The starting design is a nanobody set against a tail fiber assembly protein from Pseudomonas.

Target: MSYAVRNDKQGWRAVSGPDDIGPDEWYCLESPPAPTPLPPTTHELAVYAVQERDQLLASATNRMGPLQDAIDEGVATADEVTRLKLWKQYRIALNRIEHQDGFPATVLWPVVPE

Starting nanobody: QVQLVESGGGLVQPGGSLRLSCAASGFPFSDLRMNWYRQVPGQGLEWVTSISQHGVPLYADSVKGRFTVSRDNPKSTVSLQMNSLKPEDTGVYYCMALRQEGSLEYHWGQGTQVTVSS

This is the structural model for those sequences.
């Protein structure tokens, strides 16, 4: 069994012979080397950050729903009104993570309201 | 420092099931996004699945509906339940831990072999 091993050391594929290798591969007749770890790509990091943001947005919406219901029914306490405002500010900050200087490699997440 | 140890690999017939496990140590596990990658013969290194710090999974299209990723934060483990296995799922499966807050950190395990063959 022969292999095309990626020059970036990120993997290999079986091939029939040296004519089957691509421009960024080298031909290997023996057991191919294990992949060398590389950092996640910028695209992967952005996908992960957006997923986390969307989950936090969904959680915030679930916490805000009963607070908004109390306001809509005219029975909200002052604390409930204040907490809803904090949750709204939290969601605004979440929507803006893509504008942070470190995005997507690092994200400074807003603090979850109590 | 973070250490990741995969286990649960083995030989299984097509249509069979395996459960992989990855035990993490040396870092607060609940802060980590956990990932599974595989090196499949005839393919490069391939992302398989990810599970966020909050337990929300993502799957590659090739494994959706067959694989389930889960995490157990008290035990600092992530698991990959693999059902309806196919020969093309054969490969070395790697666990990878990622932290994306403050500074970027990533750590790889050593891999566990999965072989699907009749």
């Amino acid at each position: 069994m022969s292999y095309a091993v990626r020059n970036d050391k990120q993997g290999w594929r079986a091939v029939s012979g040296p004519d089957d290798i691509g421009p960024d591969e080298w031909y290997c007749l023996e057991s191919p080397p294990a992949p060398t770890p590389l950092p996640p790509t910028t695209h992967e990091l952005a996908v992960y950050a957006v997923q986390e943001r969307d989950q936090l947005l969904a959680s915030a919406t679930n916490r805000m729903g009963p607070l908004q219901d109390a306001i809509d029914e005219g029975v909200a306490t002052a604390d409930e009104v204040t907490r809803l405002k904090l949750w709204k500010q939290y969601r605004i900050a979440l929507n803006r993570i893509e504008h942070q200087d470190g995005f997507p490699a690092t994200v400074l997440w807003p603090v979850v309201p109590e | 420092q973070v250490q990741l140890v995969e286990s649960g690999g083995g030989l299984v017939q097509p249509g069979g099931s395996l459960r992989l496990s990855c035990a993490a140590s040396g870092f607060p596990f609940s802060d980590l996004r956990m990932n599974w990658y595989r090196q499949v013969p005839g393919q490069g290194l391939e992302w398989v699945t990810s599970i966020s710090q909050h337990g929300v999974p993502l799957y590659a299209d090739s494994v959706k509906g067959r694989f389930t990723v889960s995490r157990d934060n008290p035990k600092s483990t992530v698991s990959l339940q693999m059902n309806s296995l196919k020969p093309e799922d054969t490969g070395v499966y790697y666990c990878m831990a990622l932290r994306q807050e403050g500074s970027l950190e990533y750590h790889w395990g050593q891999g566990t072999q999965v072989t699907v063959s009749s």

Numbering runs sequentially along each chain, without an antibody scheme. Every structure and effect here is predicted, and none rests on a binding measurement.

The nanobody's CDR1 and CDR2 face a target helix bearing Y48, Q51, E52 and Q55. CDR3 covers target L45 and reaches the target loop from P104 to W109, while the framework lies against target Q10 to W12, P35 and P37. Each design makes swaps in the reference, the best nanobody so far.

## Position 53

What does Q53Y do in CDR2? It is predicted to destabilize the complex. The glutamine only brushes target E52, and with tyrosine the nanobody has no reliable placement. So faint an original contact does not explain the loss.

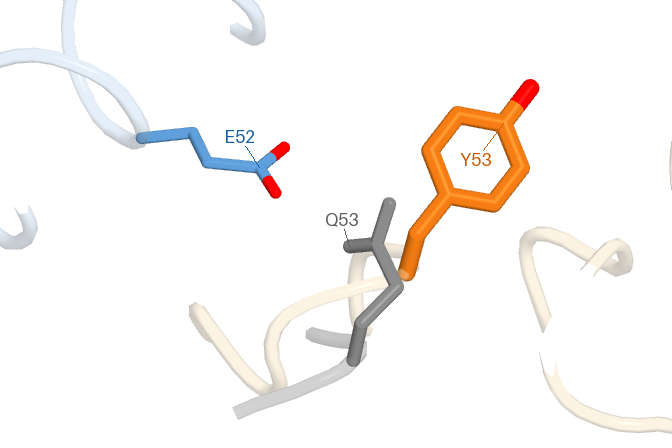
Q53Y beside target E52, with the old side chain gray, the new one orange and target residues blue. Dashes in these pictures mark polar contacts in a single prediction; the text counts only contacts that most of the models share.

## Position 101

Does E101T, removing a charge from CDR3, matter? Predicted stability stays about the same. Threonine rests against target W109 as glutamate did, so this contact seems not to need the charge. The starting design remains the reference.

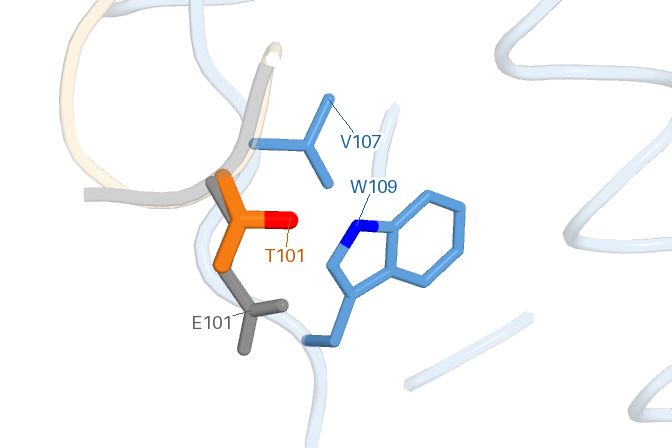
E101T with target V107 and W109.

## Position 100

How does Q100W fare next door? The swap is predicted to destabilize the complex. Glutamine lies against target L45, hydrogen-bonds to the backbone of target L45 and P104, and pairs backbones with target V107. Tryptophan leaves the pose uncertain, perhaps because its rigid ring cannot reproduce the amide's bonds.

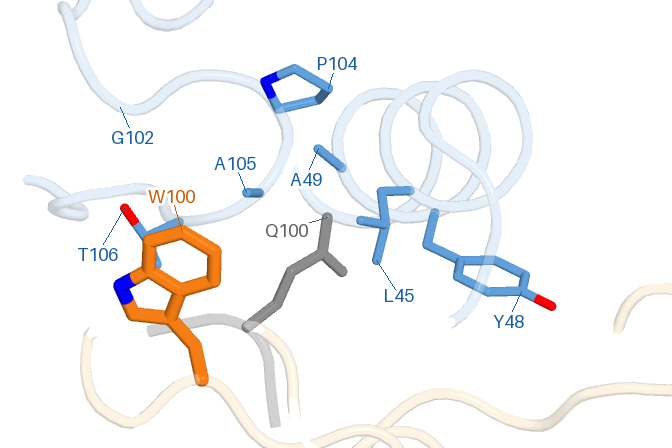
Q100W laid onto the earlier pose, among target L45, Y48, P104 and A105.

## Positions 56 and 102

What follows from V56I/G102F, in CDR2 and CDR3? Together they are predicted to stabilize the complex, and this becomes the reference. V56 touched target Q51 and Q55, with a backbone hydrogen bond to Q51; I56 instead meets target E52, Q55 and L56. F102, like the glycine, only skims the target loop. Binder S52 gains a hydrogen bond to target E52, binder H54 reaches target L56, and binder L45 reaches target P37. Added nonpolar contact may help, but neither swap can be credited alone.

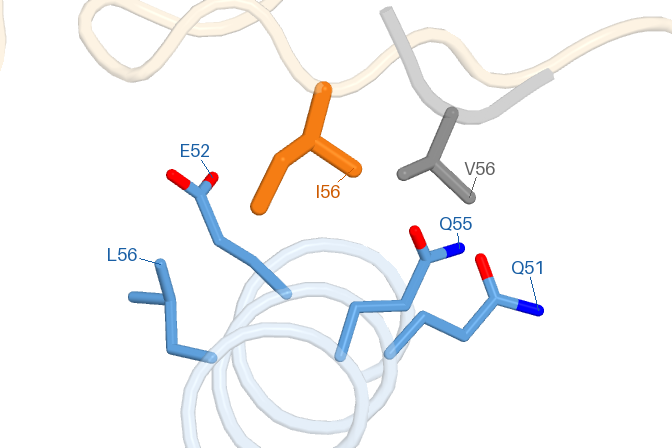
V56I against target Q51, E52, Q55 and L56.

## Position 54

Can H54F trade one CDR2 ring for another? The trade is predicted to destabilize the complex. Histidine hydrogen-bonds to target E52 and touches target L56 and W109. Phenylalanine lies along target E52, Q55 and L56 but cannot make that bond, and binder S52 loses its own bond to E52. The target's carboxylate probably favors polar partners here.

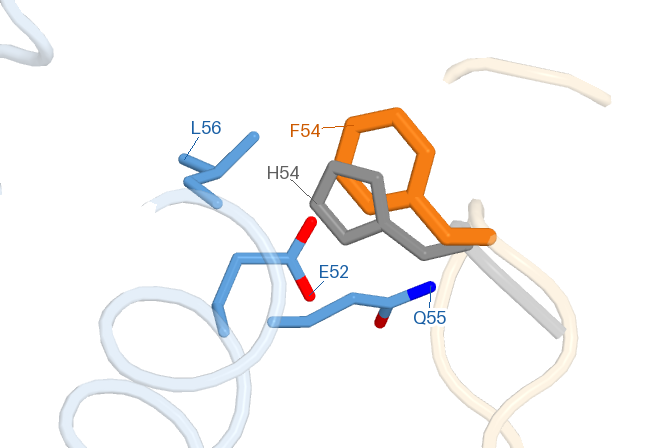
H54F with target E52, Q55 and L56, the old binder laid onto the new pose.

## Position 58

What about L58Y, farther along CDR2? It is predicted to stabilize the complex and joins the reference. Leucine rested against target Y48 and Q51. Tyrosine lies against target Q51 and Q55 and hydrogen-bonds to both the side chain and backbone of target E52, although binder I56 loses touch with that residue. A ring with a polar tip plausibly suits this polar stretch of helix.

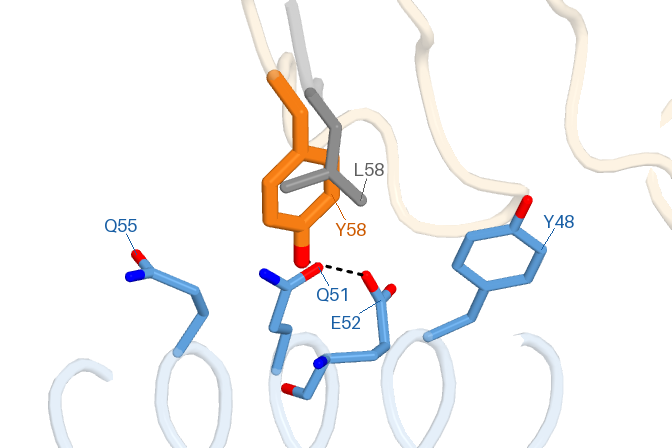
L58Y with target Y48, Q51, E52 and Q55.

## Positions 52 and 101

What happens with S52R/E101L, in CDR2 and CDR3? The pair is predicted to destabilize the complex severely. Serine had hydrogen-bonded to target E52, and glutamate by now touched target L108; the variant finds no dependable pose. Arginine could pair with a carboxylate but may be too long for the serine's place, though the leucine could also contribute.

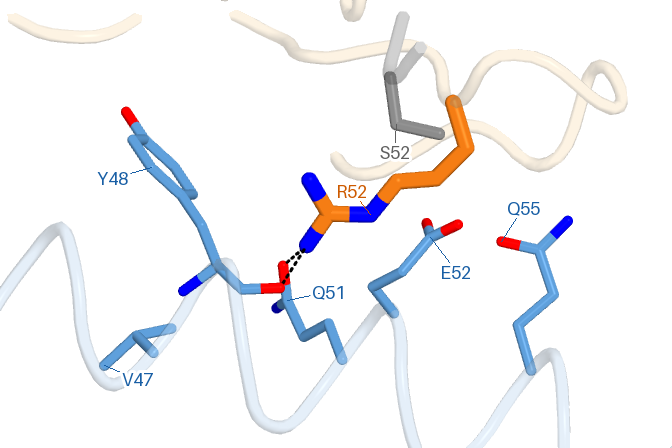
S52R near target Y48, Q51, E52 and Q55.

## Positions 102 and 104

Does F102N/L104I in CDR3 shift the balance? Little change in stability is predicted, and the reference stands. Asparagine gives up phenylalanine's contact with target L108 and just grazes target T106. Isoleucine keeps leucine's contact with target L45 and adds target A105, whose backbone also gains a hydrogen bond from binder Q100. The changes may offset each other, or each may matter little.

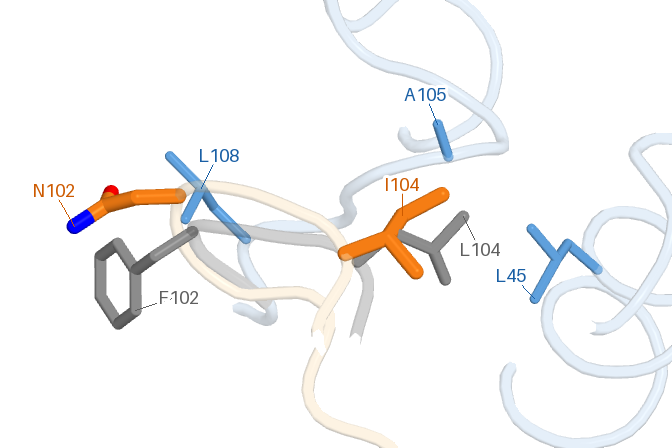
L104I/F102N with target L45, A105 and L108.

## Positions 58 and 106

What comes of Y58F/Y106G? A large destabilization of the complex is predicted, with no trustworthy pose. Phenylalanine lacks the hydroxyl that suits Y58 to bonding with target E52, while glycine removes the CDR3 ring lying against target P39. Either loss could be responsible.

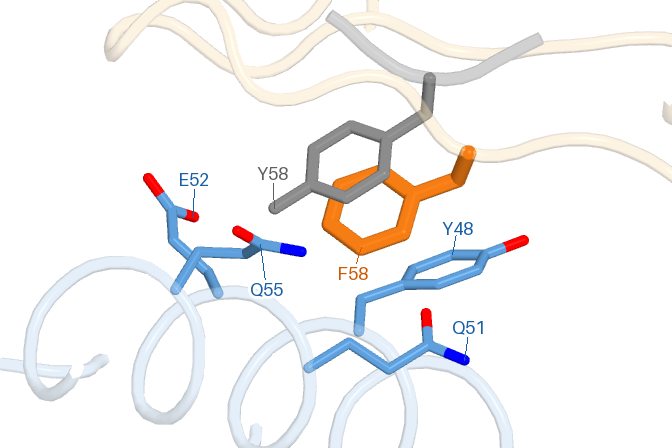
Y58F with target Y48, Q51, E52 and Q55.

## Positions 58 and 102

And Y58D/F102Y? These swaps are predicted to destabilize the complex sharply. Y102 touches target L108 just as phenylalanine did, but D58 only brushes target Q51, losing the tyrosine's contact with target Q55 and its bonds to target E52. Binder I56 also leaves target L56. A short acid near a glutamate is the likelier cause, though it is not tested alone.

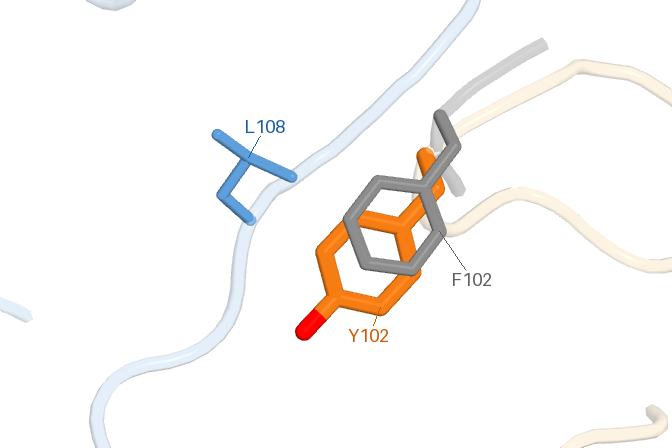
F102Y beside target L108.

## Positions 54 and 56

Can H54V/I56H move the histidine along CDR2? Moving it is predicted to destabilize the complex. H56 keeps isoleucine's contacts with target Q55 and L56 and hydrogen-bonds to target E52, but V54 loses the original bond to E52 and the contact with target W109. New hydrogen bonds to target Y48 and Q51 appear elsewhere, while contacts with target P37 and P40 vanish. A donor at 56 apparently does not make up for these losses.

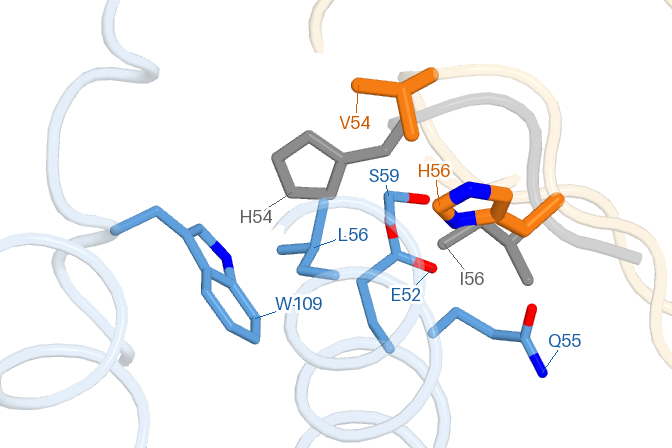
I56H/H54V with target E52, Q55, L56 and W109.

## Position 101 again

What does E101T do in the present reference? Here it is predicted to stabilize the complex, and it is carried forward. Glutamate lay against target L108, whereas threonine only skims target T106 through W109. Binder L98 exchanges contact with target P40 for target L45. These contacts offer no clear explanation, but the earlier neutral result suggests that the swap's value depends on its surroundings.

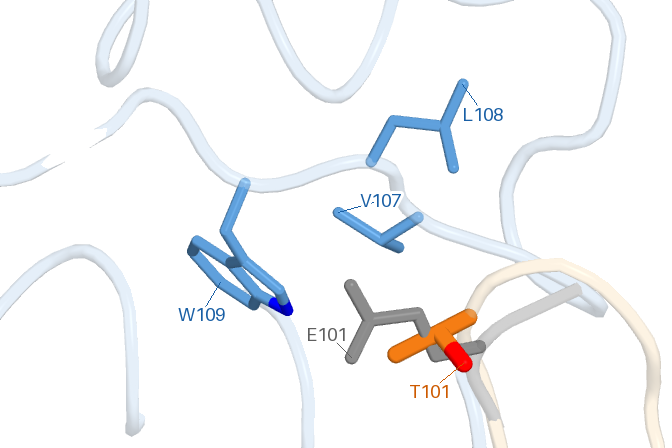
E101T with target V107, L108 and W109.

## Positions 33 and 58

How does R33S/Y58E fare, in CDR1 and CDR2? It is predicted to destabilize the complex greatly, and the pose becomes uncertain. Serine probably cannot match arginine's reach to target Y48, and glutamate puts a like charge where tyrosine bonded to target E52. Their separate effects are unknown.

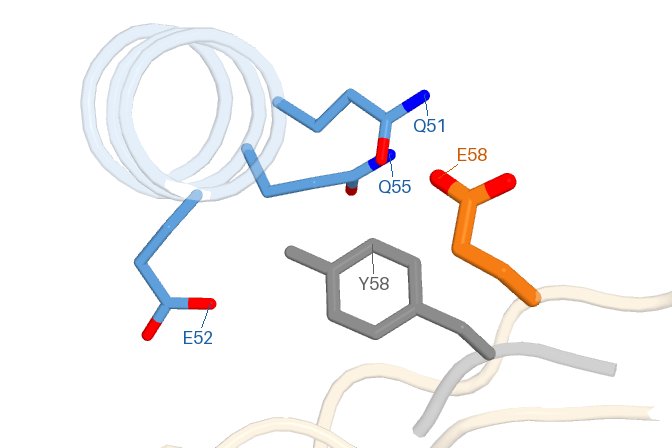
Y58E with target Q51, E52 and Q55.

## Positions 33 and 104

What if R33E/L104E brings acids into CDR1 and CDR3? The prediction is a strongly destabilized complex with no settled pose. Arginine had rested against target Y48, and leucine against target L45 and A105. Burying a charge on that nonpolar patch would be costly, although the charge reversal at 33 may matter as much.

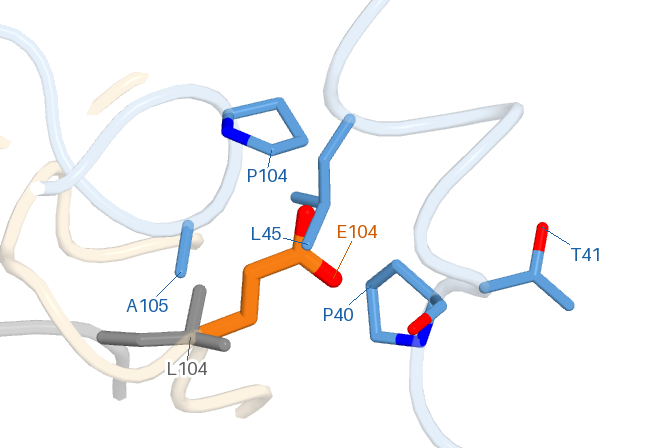
L104E laid onto the earlier pose, near target P40, L45, P104 and A105.

## Positions 33 and 100

Can R33Y/Q100L offer less polar surfaces instead? This pair is also predicted to destabilize the complex heavily, leaving no credible placement. Tyrosine replaces the arginine against target Y48, and leucine cannot form glutamine's side-chain bonds to the target backbone. That fits the Q100W result, without clearing the swap at 33.

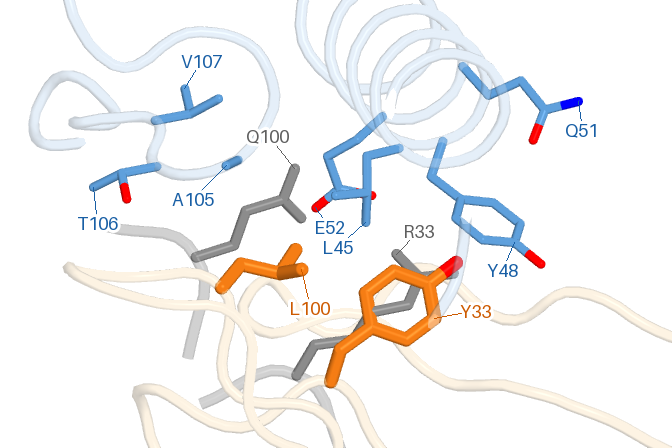
Q100L/R33Y with target L45, Y48, Q51 and V107.

## Position 106

Is there room for Y106W in CDR3? Stability is predicted to be essentially unchanged, so the reference keeps tyrosine. Both rings lie against target P39 and P40. Prolines pair well with aromatic faces, and either ring seems to serve.

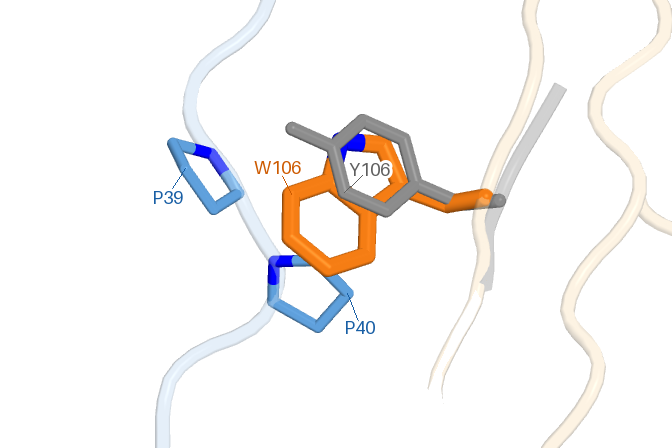
Y106W against target P39 and P40.

## Positions 33 and 54

What do the nonpolar swaps R33I/H54M bring? They are predicted to destabilize the complex markedly, and no firm pose emerges. Isoleucine is shorter than the arginine that met target Y48, and methionine cannot replace histidine's hydrogen bond to target E52. The latter echoes the other swaps at 54, but the blame cannot be divided.

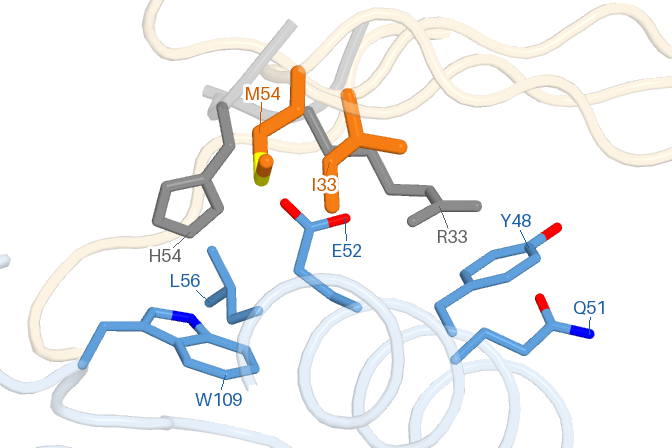
H54M/R33I with target Y48, E52, L56 and W109.

## Positions 52 and 106

What happens with S52N/Y106W? The complex is predicted to be greatly destabilized. Serine had bonded to target E52 and tyrosine had covered target P39 and P40; now the nanobody cannot be placed with assurance. Since Y106W alone changes little, suspicion falls on asparagine, which may be too bulky even though it can donate a hydrogen bond.

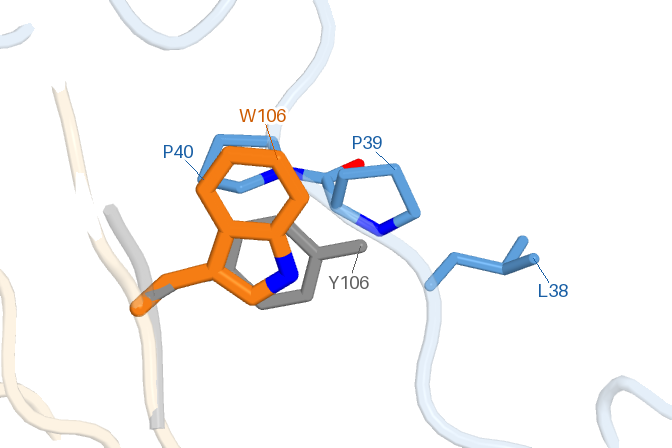
Y106W near target L38, P39 and P40.

## Position 102

Does F102I make a difference in CDR3? No appreciable change in stability is predicted, and phenylalanine stays. Its contact with target L108 gives way to isoleucine's light touch on target T106 and L108, suggesting that the ring contributes little.

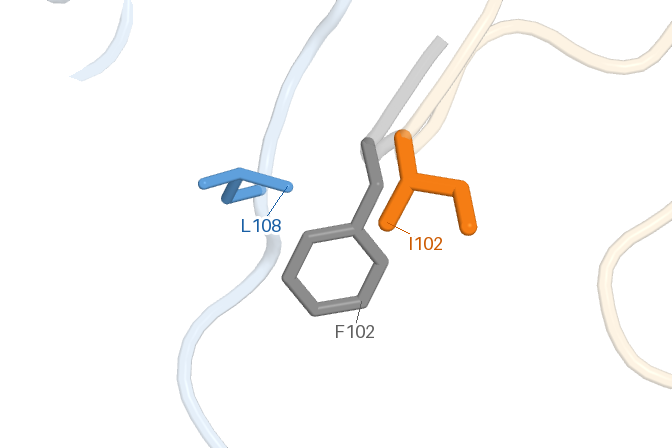
F102I beside target L108.

## What this target wants

The best design overall carries V56I/L58Y/E101T/G102F. Its complex is predicted to be far more stable than the starting one, with a confidently modelled interface.

Final nanobody: QVQLVESGGGLVQPGGSLRLSCAASGFPFSDLRMNWYRQVPGQGLEWVTSISQHGIPYYADSVKGRFTVSRDNPKSTVSLQMNSLKPEDTGVYYCMALRQTFSLEYHWGQGTQVTVSS

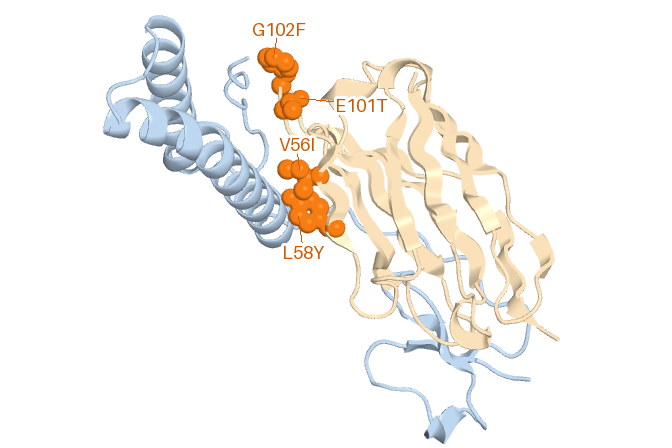
The whole final complex, with the target pale blue, the binder pale orange and the side chains that differ from the start as orange spheres.

The predictions favor a CDR2 that surrounds target E52 with hydrogen-bond partners: a small serine at 52, histidine at 54 and tyrosine at 58, with isoleucine at 56 against target Q55 and L56. Designs with larger residues at 52, nonpolar ones at 54 or acids at 58 all fare worse, though most carry a second swap. Tyrosine at neighboring 53 is also disfavored.

In CDR3, they favor glutamine at 100 for bonding to the target backbone, rather than a hydrophobic replacement. They also favor leucine or isoleucine at 104 against target L45, and an aromatic ring at 106 over target P39 and P40; an acid at 104 and glycine at 106 appear only in much poorer pairs. Position 102 is fairly tolerant, and threonine at 101 helps in the later background.

R33 against target Y48 looks worth keeping, since every design replacing it is predicted to be far less stable, though it is never swapped alone. Binder L98 and the framework's Q39, L45 and W108 complete the modelled interface, but their preferences remain untested.